The target is a globin domain-containing protein from Digenea: MRMEQRKHSSLLSELENILSTNDKKIRVGKEIFRQLLIKNPHYMKMYKPLQSVTLPQALNLDYLTKMAICYVDNIMKIVRNFNEEEKLQETVKYLAAIHTNRGLTVAHFVSILPIFTDTIVSYMEIDDNKESMQFILSTVFPMIGKRL

The starting antibody Fv, with VH and VL each numbered sequentially: VH: QVQLVESGGGVVRPGRSLRLSCAASGFTFSDYNMNWVRQAPGKGLEWVAYIMNKYEDTYYRDSVKGRFTISRDDSKNTLYLQMNSLRTEDTAVYYCARQVPGGDSSGDYQYYIDVWGLGTTVTVSS VL: DIVMTQSPLSLSVTPGEPASISCRSSQSYIDLYGMNLLDWYLQKPGHSPQLLIYLVSNRYSGVPDRFSGSGSGTEYTLKISRVEAEDVGVYYCMQEKDFKFTFGQGTKLEIK

The predicted pose of the binder on its target:
């Protein structure tokens, strides 16, 4: 077990509250994308629907709404599976495979880690859960990157 | 000149095994994903198996999963298909096919099968 | 898994006239990066398949501009603006989802 069960359950409870509706998932997920693209504007070219639009236009696309939910759901999956080694490894393999052959490297994946972490943590209230979230993502993002 | 040459086809009885090979030349084999695609006599194209260049992750059509094994040897520029427990419905021409693995950092995305071999014929009959 | 259904299965065209081939997928799919991995292939008589169109509408290098692809969702079309004798063969659409590839049944194009 990679994390104490009480810490894991506390984190899951707060995250499930923060992400309890599709509207909340969209808000958090769009903010992750906004920060990602501001700090890495060249990533706009990686996403076909974003290649001909500005960032403000991108944030209003249905495509981005769908990807915002997708990213948040995958973060939730990482957190849910963190203490279940077989499920965690399956999650890591899948996430690496869908990012393979996109010109990403372990260095790129590590560089986005603070963006995801800082954005998600900014919606949290419980300091111990912020630390748990940082620990989970700092453990798993390098695992994904190593499989690229 | 980019080239894929399949070999190892033949006539076998049901339940037997064959191993197909595909020799690659004219490109850096380890940079590409690879496929096997088959075509039964008078029928259409049917994807069989896929292997990634990274970590050699493998994917199969359901009807061959557990019977066929795709593999690659980058030091020999060779793709393989081990076919076990062959059935009459596996009778086909088997094509080796190269997959461009993705776009570059310039934003031009290219992910497609661009080069095919001439095929090798597998006949499974009693 | 996606099922790809082509129509017509056979097409006879007078040289110089247009041709249109349809491909319908059992479900709408785009990948994480917004890519619709729908490709078109031609297999000329006695030859291996060759790529014509990738990502719905992009012509592969060396493919004449009389070939065009379009579509979205579950409906895709390959058009040939003026059929030539060398266009004879079987046309296949193909879609990739989660590293599995599915071909349509093929459309045989012949010259009248």
């Amino acid at each position: 077990m990679r994390m104490e069960q009480r810490k894991h359950s506390s984190l899951l409870s707060e995250l499930e509250n923060i992400l309890s509706t599709n509207d909340k998932k969209i808000r958090v997920g769009k903010e992750i994308f906004r920060q990602l693209l501001i700090k890495n504007p060249h990533y706009m070219k990686m996403y076909k629907p974003l290649q001909s639009v500005t960032l403000p236009q991108a944030l209003n696309l249905d495509y981005l709404t769908k990807m915002a939910i997708c990213y948040v759901d995958n973060i939730m999956k990482i957190v849910r599976n963190f203490n279940e080694e077989e499920k965690l490894q399956e999650t890591v393999k899948y996430l690496a495979a869908i990012h393979t052959n996109r010109g990403l490297t372990v260095a790129h994946f590590v560089s986005i880690l603070p963006i995801f972490t800082d954005t998600i943590v900014s919606y949290m209230e419980i300091d111990d859960n912020k630390e748990s979230m940082q620990f989970i993502l700092s453990t798993v993002f390098p695992m994904i990157g190593k499989r690229l | 000149q980019v080239q894929l040459v399949e070999s190892g086809g033949g006539v076998v009885r049901p339940g037997r095994s064959l191993r197909l090979s595909c020799a690659a030349s004219g490109f850096t084999f380890s940079d590409y994903n690879m496929n096997w695609v088959r075509q039964a006599p008078g029928k259409g194209l049917e994807w069989v198996a896929y292997i990634m260049n990274k970590y050699e992750d493998t994917y199969y059509r359901d009807s061959v999963k557990g019977r066929f094994t795709i593999s690659r040897d980058d030091s020999k520029n060779t793709l393989y298909l081990q076919m076990n427990s062959l059935r009459t419905e596996d009778t086909a021409v088997y094509y080796c096919a190269r997959q461009v693995p993705g776009g570059d950092s310039s934003g031009d995305y290219q992910y497609y099968i661009d080069v095919w071999g001439l095929g090798t014929t597998v006949t499974v009959s009693s | 898994d996606i099922v790809m259904t082509q129509s017509p299965l056979s097409l006879s065209v007078t040289p110089g006239e247009p041709a249109s081939i349809s491909c319908r997928s059992s479900q709408s799919y785009i990948d994480l990066y917004g890519m619709n991995l729908l490709d078109w292939y031609l297999q000329k008589p006695g030859h291996s398949p060759q790529l014509l169109i990738y990502l719905v509408s992009n012509r592969y290098s060396g493919v004449p501009d009389r070939f065009s692809g379009s579509g979205s969702g579950t409906e895709y079309t390959l058009k040939i603006s003026r059929v030539e004798a060398e266009d004879v063969g079987v046309y296949y659409c193909m879609q990739e989802k989660d590293f599995k590839f599915t071909f349509g049944q093929g459309t045989k194009l012949e010259i009248k």

Every structure and outcome here is computed rather than measured, with effects on binding inferred from how the interfaces of predicted complexes are rated.

What happens when VL p.Tyr33Lys puts a positive charge in CDR-L1? Predicted affinity falls relative to the starting design, which remains the template, the best design so far. The tyrosine rests against target Tyr47 and Arg102, whereas the lysine mutant cannot be placed with confidence. Losing the ring's broad packing surface is a likely cause.

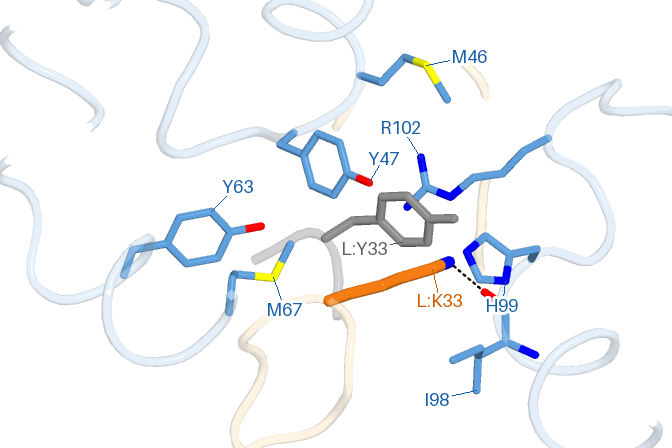
VL p.Tyr33Lys near target Tyr47, His99 and Arg102, with the old side chain gray, the new one orange and target residues blue. These views use one predicted model apiece and draw its polar contacts as dashes; the text counts only contacts that most of the models share.

How does an acidic side chain fare in CDR-H2, with VH p.Tyr55Asp? This mutant is predicted to bind worse. The tyrosine hydrogen-bonds to the backbone of target Lys146 and lies against Arg147. Aspartate might seem suited to these basic neighbors, but no reliable binding arrangement emerges, so nearby opposite charges do not guarantee a salt bridge.

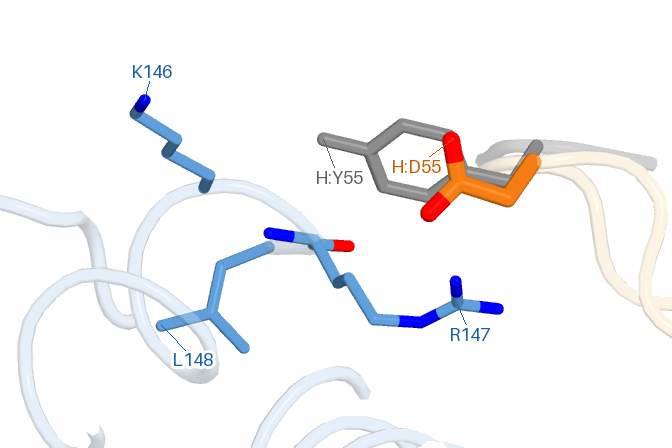
VH p.Tyr55Asp with target Lys146, Arg147 and Leu148.

What does a neutral amide do in VL p.Tyr33Gln? Predicted binding is weaker. The template's packing against target Tyr47 and Arg102 again gives way to an uncertain model. Since charged and neutral replacements both fall short, the missing aromatic ring is a better explanation than charge alone.

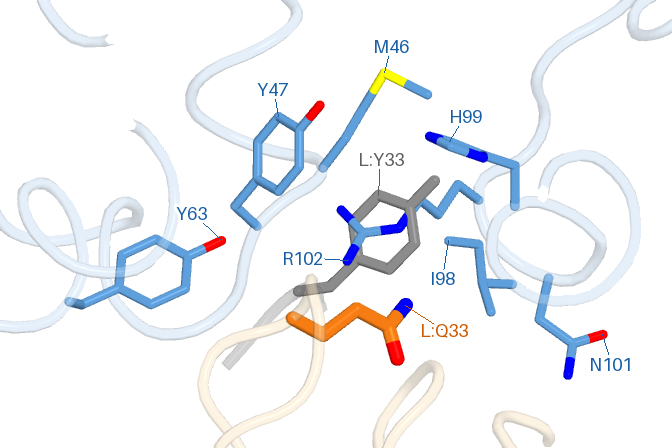
VL p.Tyr33Gln among target Tyr47, His99 and Arg102.

What follows from adding a methyl group to CDR-L1 through VL p.Gly34Ala? The modelled interface deteriorates. Glycine only grazes target Pro49 and Tyr63, yet with alanine the complex has no dependable geometry. The position may offer little room, or the loop may need backbone angles that glycine adopts most easily.

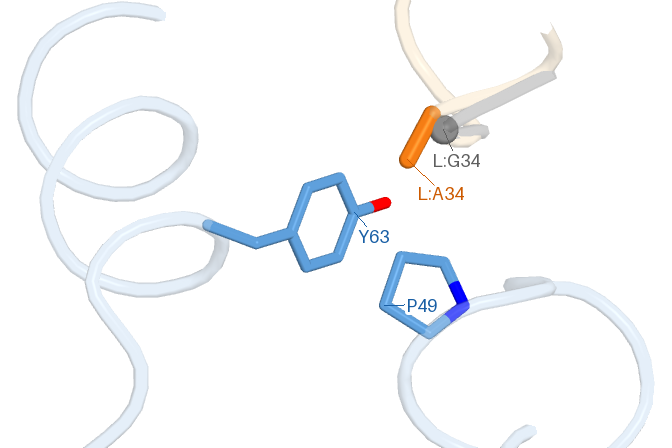
VL p.Gly34Ala laid onto the template's pose, beside target Pro49 and Tyr63.

How does VL p.Met35Tyr, one position along, compare? Predicted affinity rises sharply, and this mutant becomes the template. Both methionine and tyrosine lean on target Lys48, so the contacts alone do not explain the size of the gain. A flat, rigid ring may support the lysine's hydrocarbon stem better than a flexible chain does.

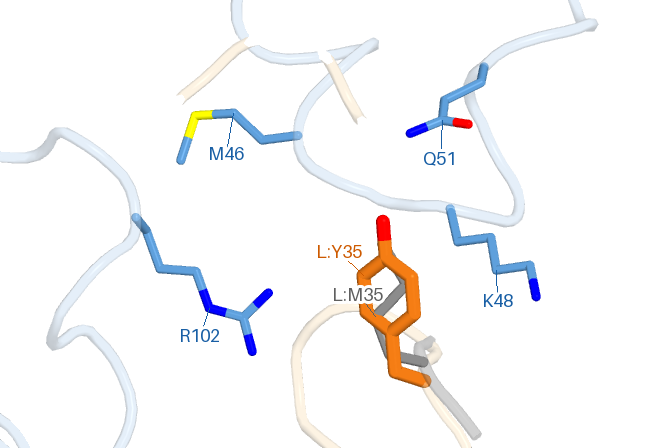
VL p.Met35Tyr with target Met46, Lys48, Gln51 and Arg102.

What comes of exchanging a ring for a hydroxyl in CDR-H3, with VH p.Pro101Ser? The modelled interface improves, and the mutation is carried forward. Proline touches target Asn101 and hydrogen-bonds to it through the backbone. Serine keeps that bond and replaces the packing with a side-chain hydrogen bond, plausibly a better match for asparagine's polar amide.

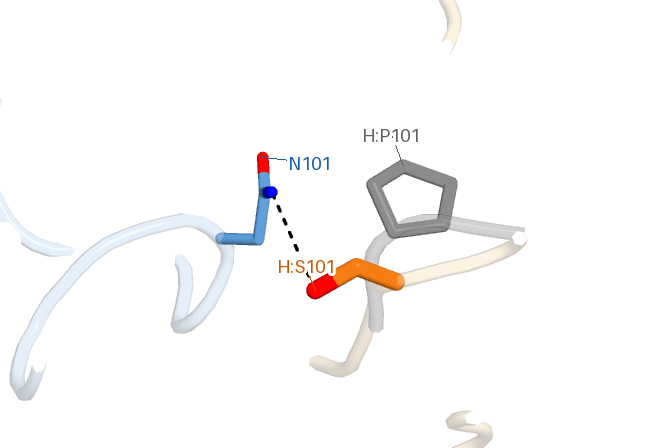
VH p.Pro101Ser beside target Asn101.

What if VL p.Asp31Gln turns a CDR-L1 acid into an amide? Predicted binding is much weaker. Aspartate forms a salt bridge with target Arg102, while glutamine merely brushes Met67, Ile98 and Arg102. The side-chain hydrogen bond from VH Ser101 to target Asn101 also disappears, suggesting that the charge pair helps position more than its own loop.

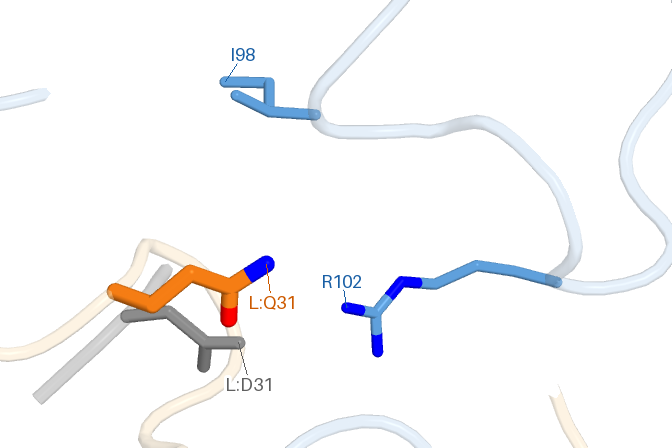
VL p.Asp31Gln with target Ile98 and Arg102.

How does the template respond to a hydrophobic side chain introduced by VL p.Gly34Leu? Predicted affinity falls steeply. Glycine sits just within reach of target Lys48, Pro49 and Tyr63, and the leucine mutant finds no trustworthy placement. As with alanine, crowding or backbone strain could be responsible.

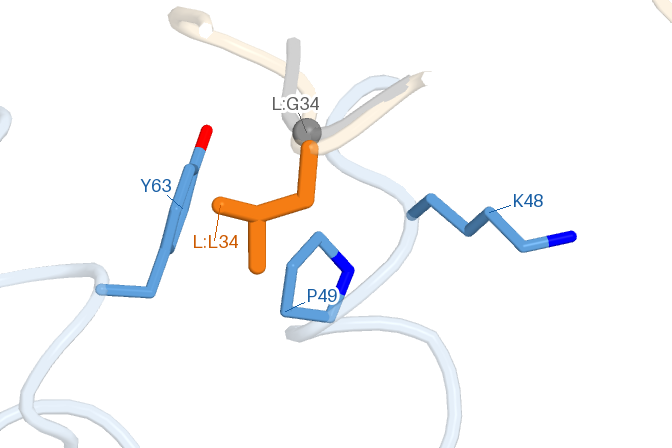
VL p.Gly34Leu laid onto the template's pose, near target Lys48, Pro49 and Tyr63.

What does removing a side chain do in VH p.Tyr55Gly? Predicted affinity is about the same, and the template keeps its tyrosine. The hydrogen bond to the backbone of target Lys146 and the packing against Arg147 vanish, with no lasting contact in their place. They therefore seem dispensable here. The aspartate result, on an earlier template, may reflect what aspartate introduces more than what it removes.

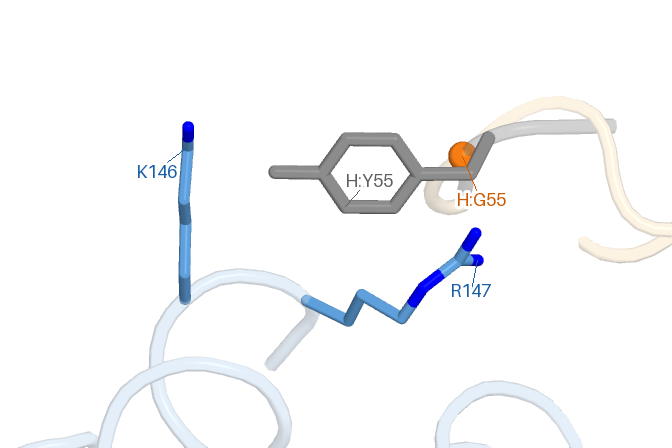
VH p.Tyr55Gly beside target Lys146 and Arg147.

How does CDR-L3 take to a basic residue, with VL p.Phe99Lys? The mutant is predicted to bind worse. Phenylalanine covers target Ala97 and Ile98. Lysine still touches Ala97 and hydrogen-bonds to its backbone, but it gives up Ile98, and neighboring VL Asp98 loses its hydrogen bond and packing with target Tyr94. The new bond apparently cannot repay these losses around a nonpolar patch.

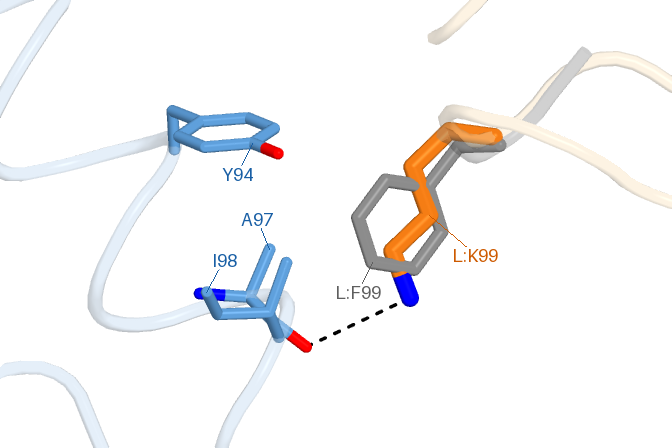
VL p.Phe99Lys with target Tyr94, Ala97 and Ile98.

What happens when VH p.Gly103Leu adds a branched side chain to CDR-H3? Predicted binding is stronger, so leucine joins the template. Glycine makes a main-chain hydrogen bond with the backbone of target Asn101, whereas leucine settles against Arg102. Covering the nonpolar part of the arginine probably outweighs the lost bond.

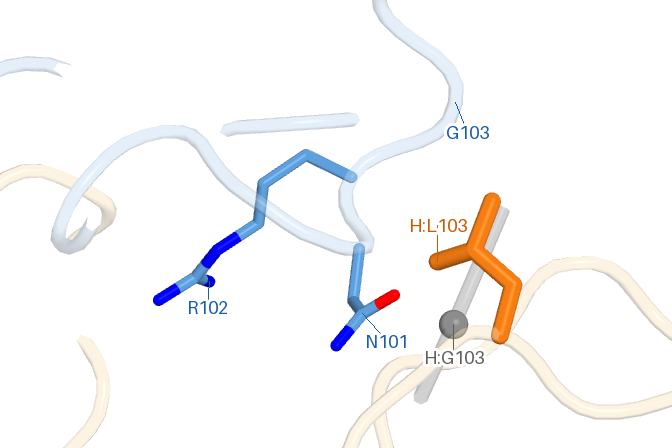
VH p.Gly103Leu near target Asn101, Arg102 and Gly103.

What is the effect of a larger ring in the same loop, with VH p.Tyr109Trp? The modelled interface holds about level, and the mutation is not kept. Tryptophan preserves the packing against target Arg102 and adds a hydrogen bond to the backbone of Asn101, while the backbone of VH Ser106 gains one to target Lys45. The contacts do not explain why these additions bring no clear benefit.

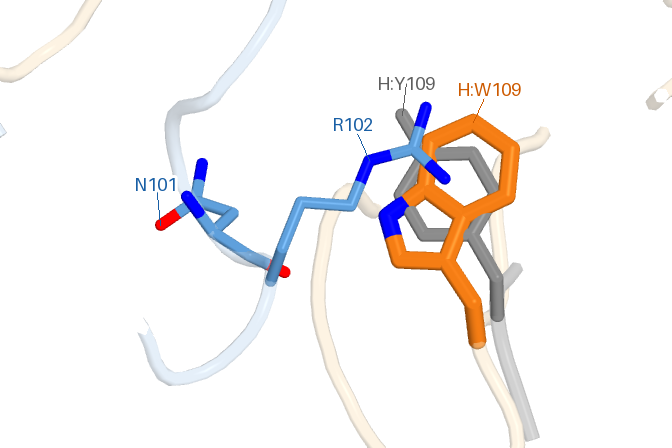
VH p.Tyr109Trp with target Asn101 and Arg102.

How does an aliphatic side chain compare with the ring in VL p.Tyr35Leu? The modelled interface deteriorates badly. In the current template, tyrosine both rests on target Lys48 and hydrogen-bonds to Gln51, whereas leucine only skims Arg102. The salt bridge from VL Asp31 to target Arg102 breaks, VL Ile30 moves from target Tyr63 to Lys66, and VH Tyr55 stops packing against target Lys146. New contacts from VL Leu32 to target Cys70 and VL Tyr33 to target Tyr63 do not compensate. VL Tyr35 thus appears to hold CDR-L1 in register.

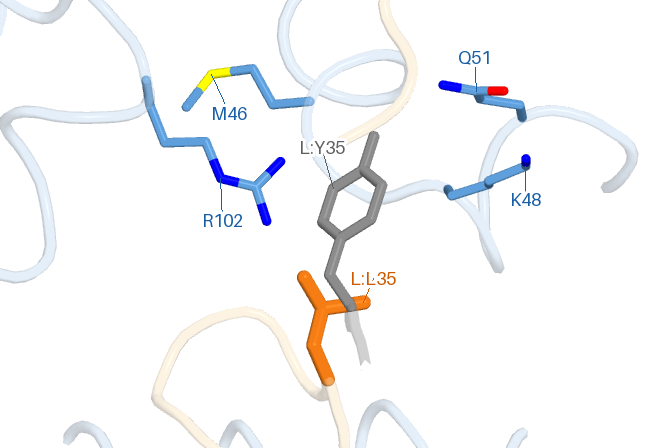
VL p.Tyr35Leu among target Lys48, Gln51 and Arg102.

What does a long, charged side chain do in VL p.Gly34Lys? This mutant is predicted to bind far worse. Glycine's faint contacts with target Lys48, Pro49 and Tyr63 give way to an unreliable model. Small, hydrophobic and charged replacements all lose ground, which points to a need for glycine's size or flexibility.

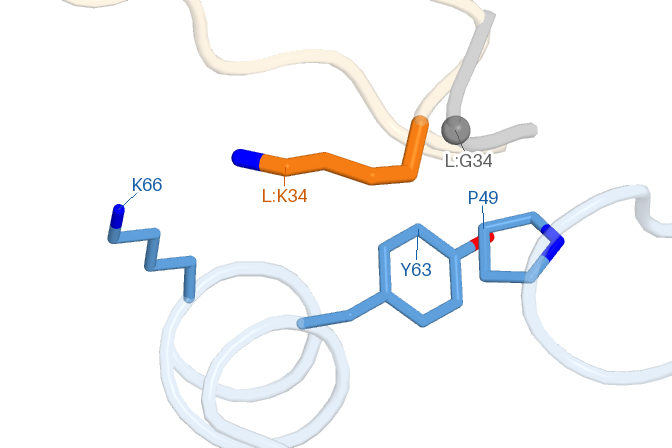
VL p.Gly34Lys near target Pro49, Tyr63 and Lys66.

What changes when VH p.Tyr109Phe removes a hydroxyl? Predicted binding is essentially unchanged, and tyrosine stays. Phenylalanine lies against target Arg102 as tyrosine and tryptophan do, so any of these rings seems adequate. No mutant tests a nonaromatic residue here.

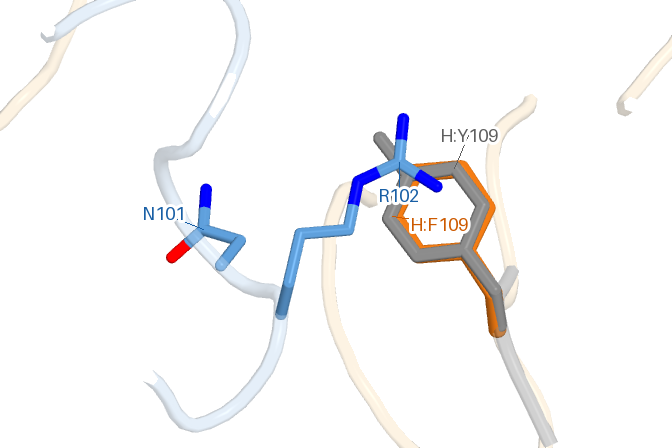
VH p.Tyr109Phe beside target Asn101 and Arg102.

How does an unbranched chain fare in CDR-L1, with VL p.Leu32Met? Predicted affinity hardly moves, and the template retains leucine. Both residues hydrogen-bond through their backbone to target Tyr63 and nestle against Met67 and Tyr71, with methionine also reaching Ile98. This hydrophobic patch seems to accept either shape.

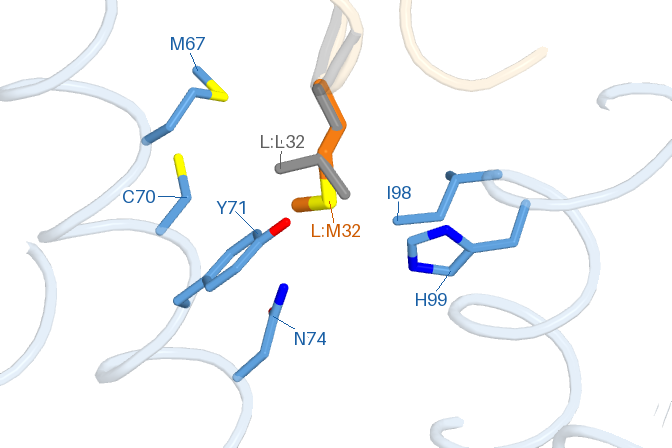
VL p.Leu32Met among target Met67, Tyr71 and Ile98.

The best design overall carries VL p.Met35Tyr, VH p.Pro101Ser and VH p.Gly103Leu. Its interface is modelled with confidence, and it is predicted to bind far better than the starting Fv.

Its sequence is: VH: QVQLVESGGGVVRPGRSLRLSCAASGFTFSDYNMNWVRQAPGKGLEWVAYIMNKYEDTYYRDSVKGRFTISRDDSKNTLYLQMNSLRTEDTAVYYCARQVSGLDSSGDYQYYIDVWGLGTTVTVSS VL: DIVMTQSPLSLSVTPGEPASISCRSSQSYIDLYGYNLLDWYLQKPGHSPQLLIYLVSNRYSGVPDRFSGSGSGTEYTLKISRVEAEDVGVYYCMQEKDFKFTFGQGTKLEIK

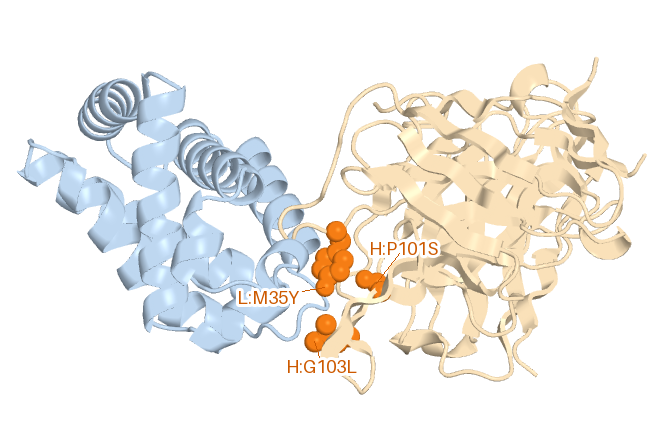
The whole final complex, with the target pale blue, the binder pale orange and the side chains that differ from the start as orange spheres.

The predictions favor a binder that surrounds target Arg102, pairing its charge with VL Asp31 and flanking it with VL Tyr33, VH Leu103 and an aromatic ring at VH position 109. CDR-L1 carries much of the interface. It also does best with tyrosine at VL 35, facing target Lys48 and Gln51, and glycine at VL 34, while leucine or methionine at VL 32 suits target Met67 and Tyr71. Elsewhere, the models prefer a small hydrogen-bonding serine at VH 101 for target Asn101 and a nonpolar ring at VL 99 for target Ala97 and Ile98. In CDR-H2, VH Asp57 forms a salt bridge with target Arg147 that no mutant tests, and the ring of VH Tyr55 appears optional.

The predictions argue against adding a side chain at VL 34, neutralizing VL Asp31, trading the rings at VL 33 or 99 for flexible polar chains, making VL 35 aliphatic, or placing aspartate at VH 55. They also favor judging each new hydrogen bond together with the packing and neighboring contacts it may displace.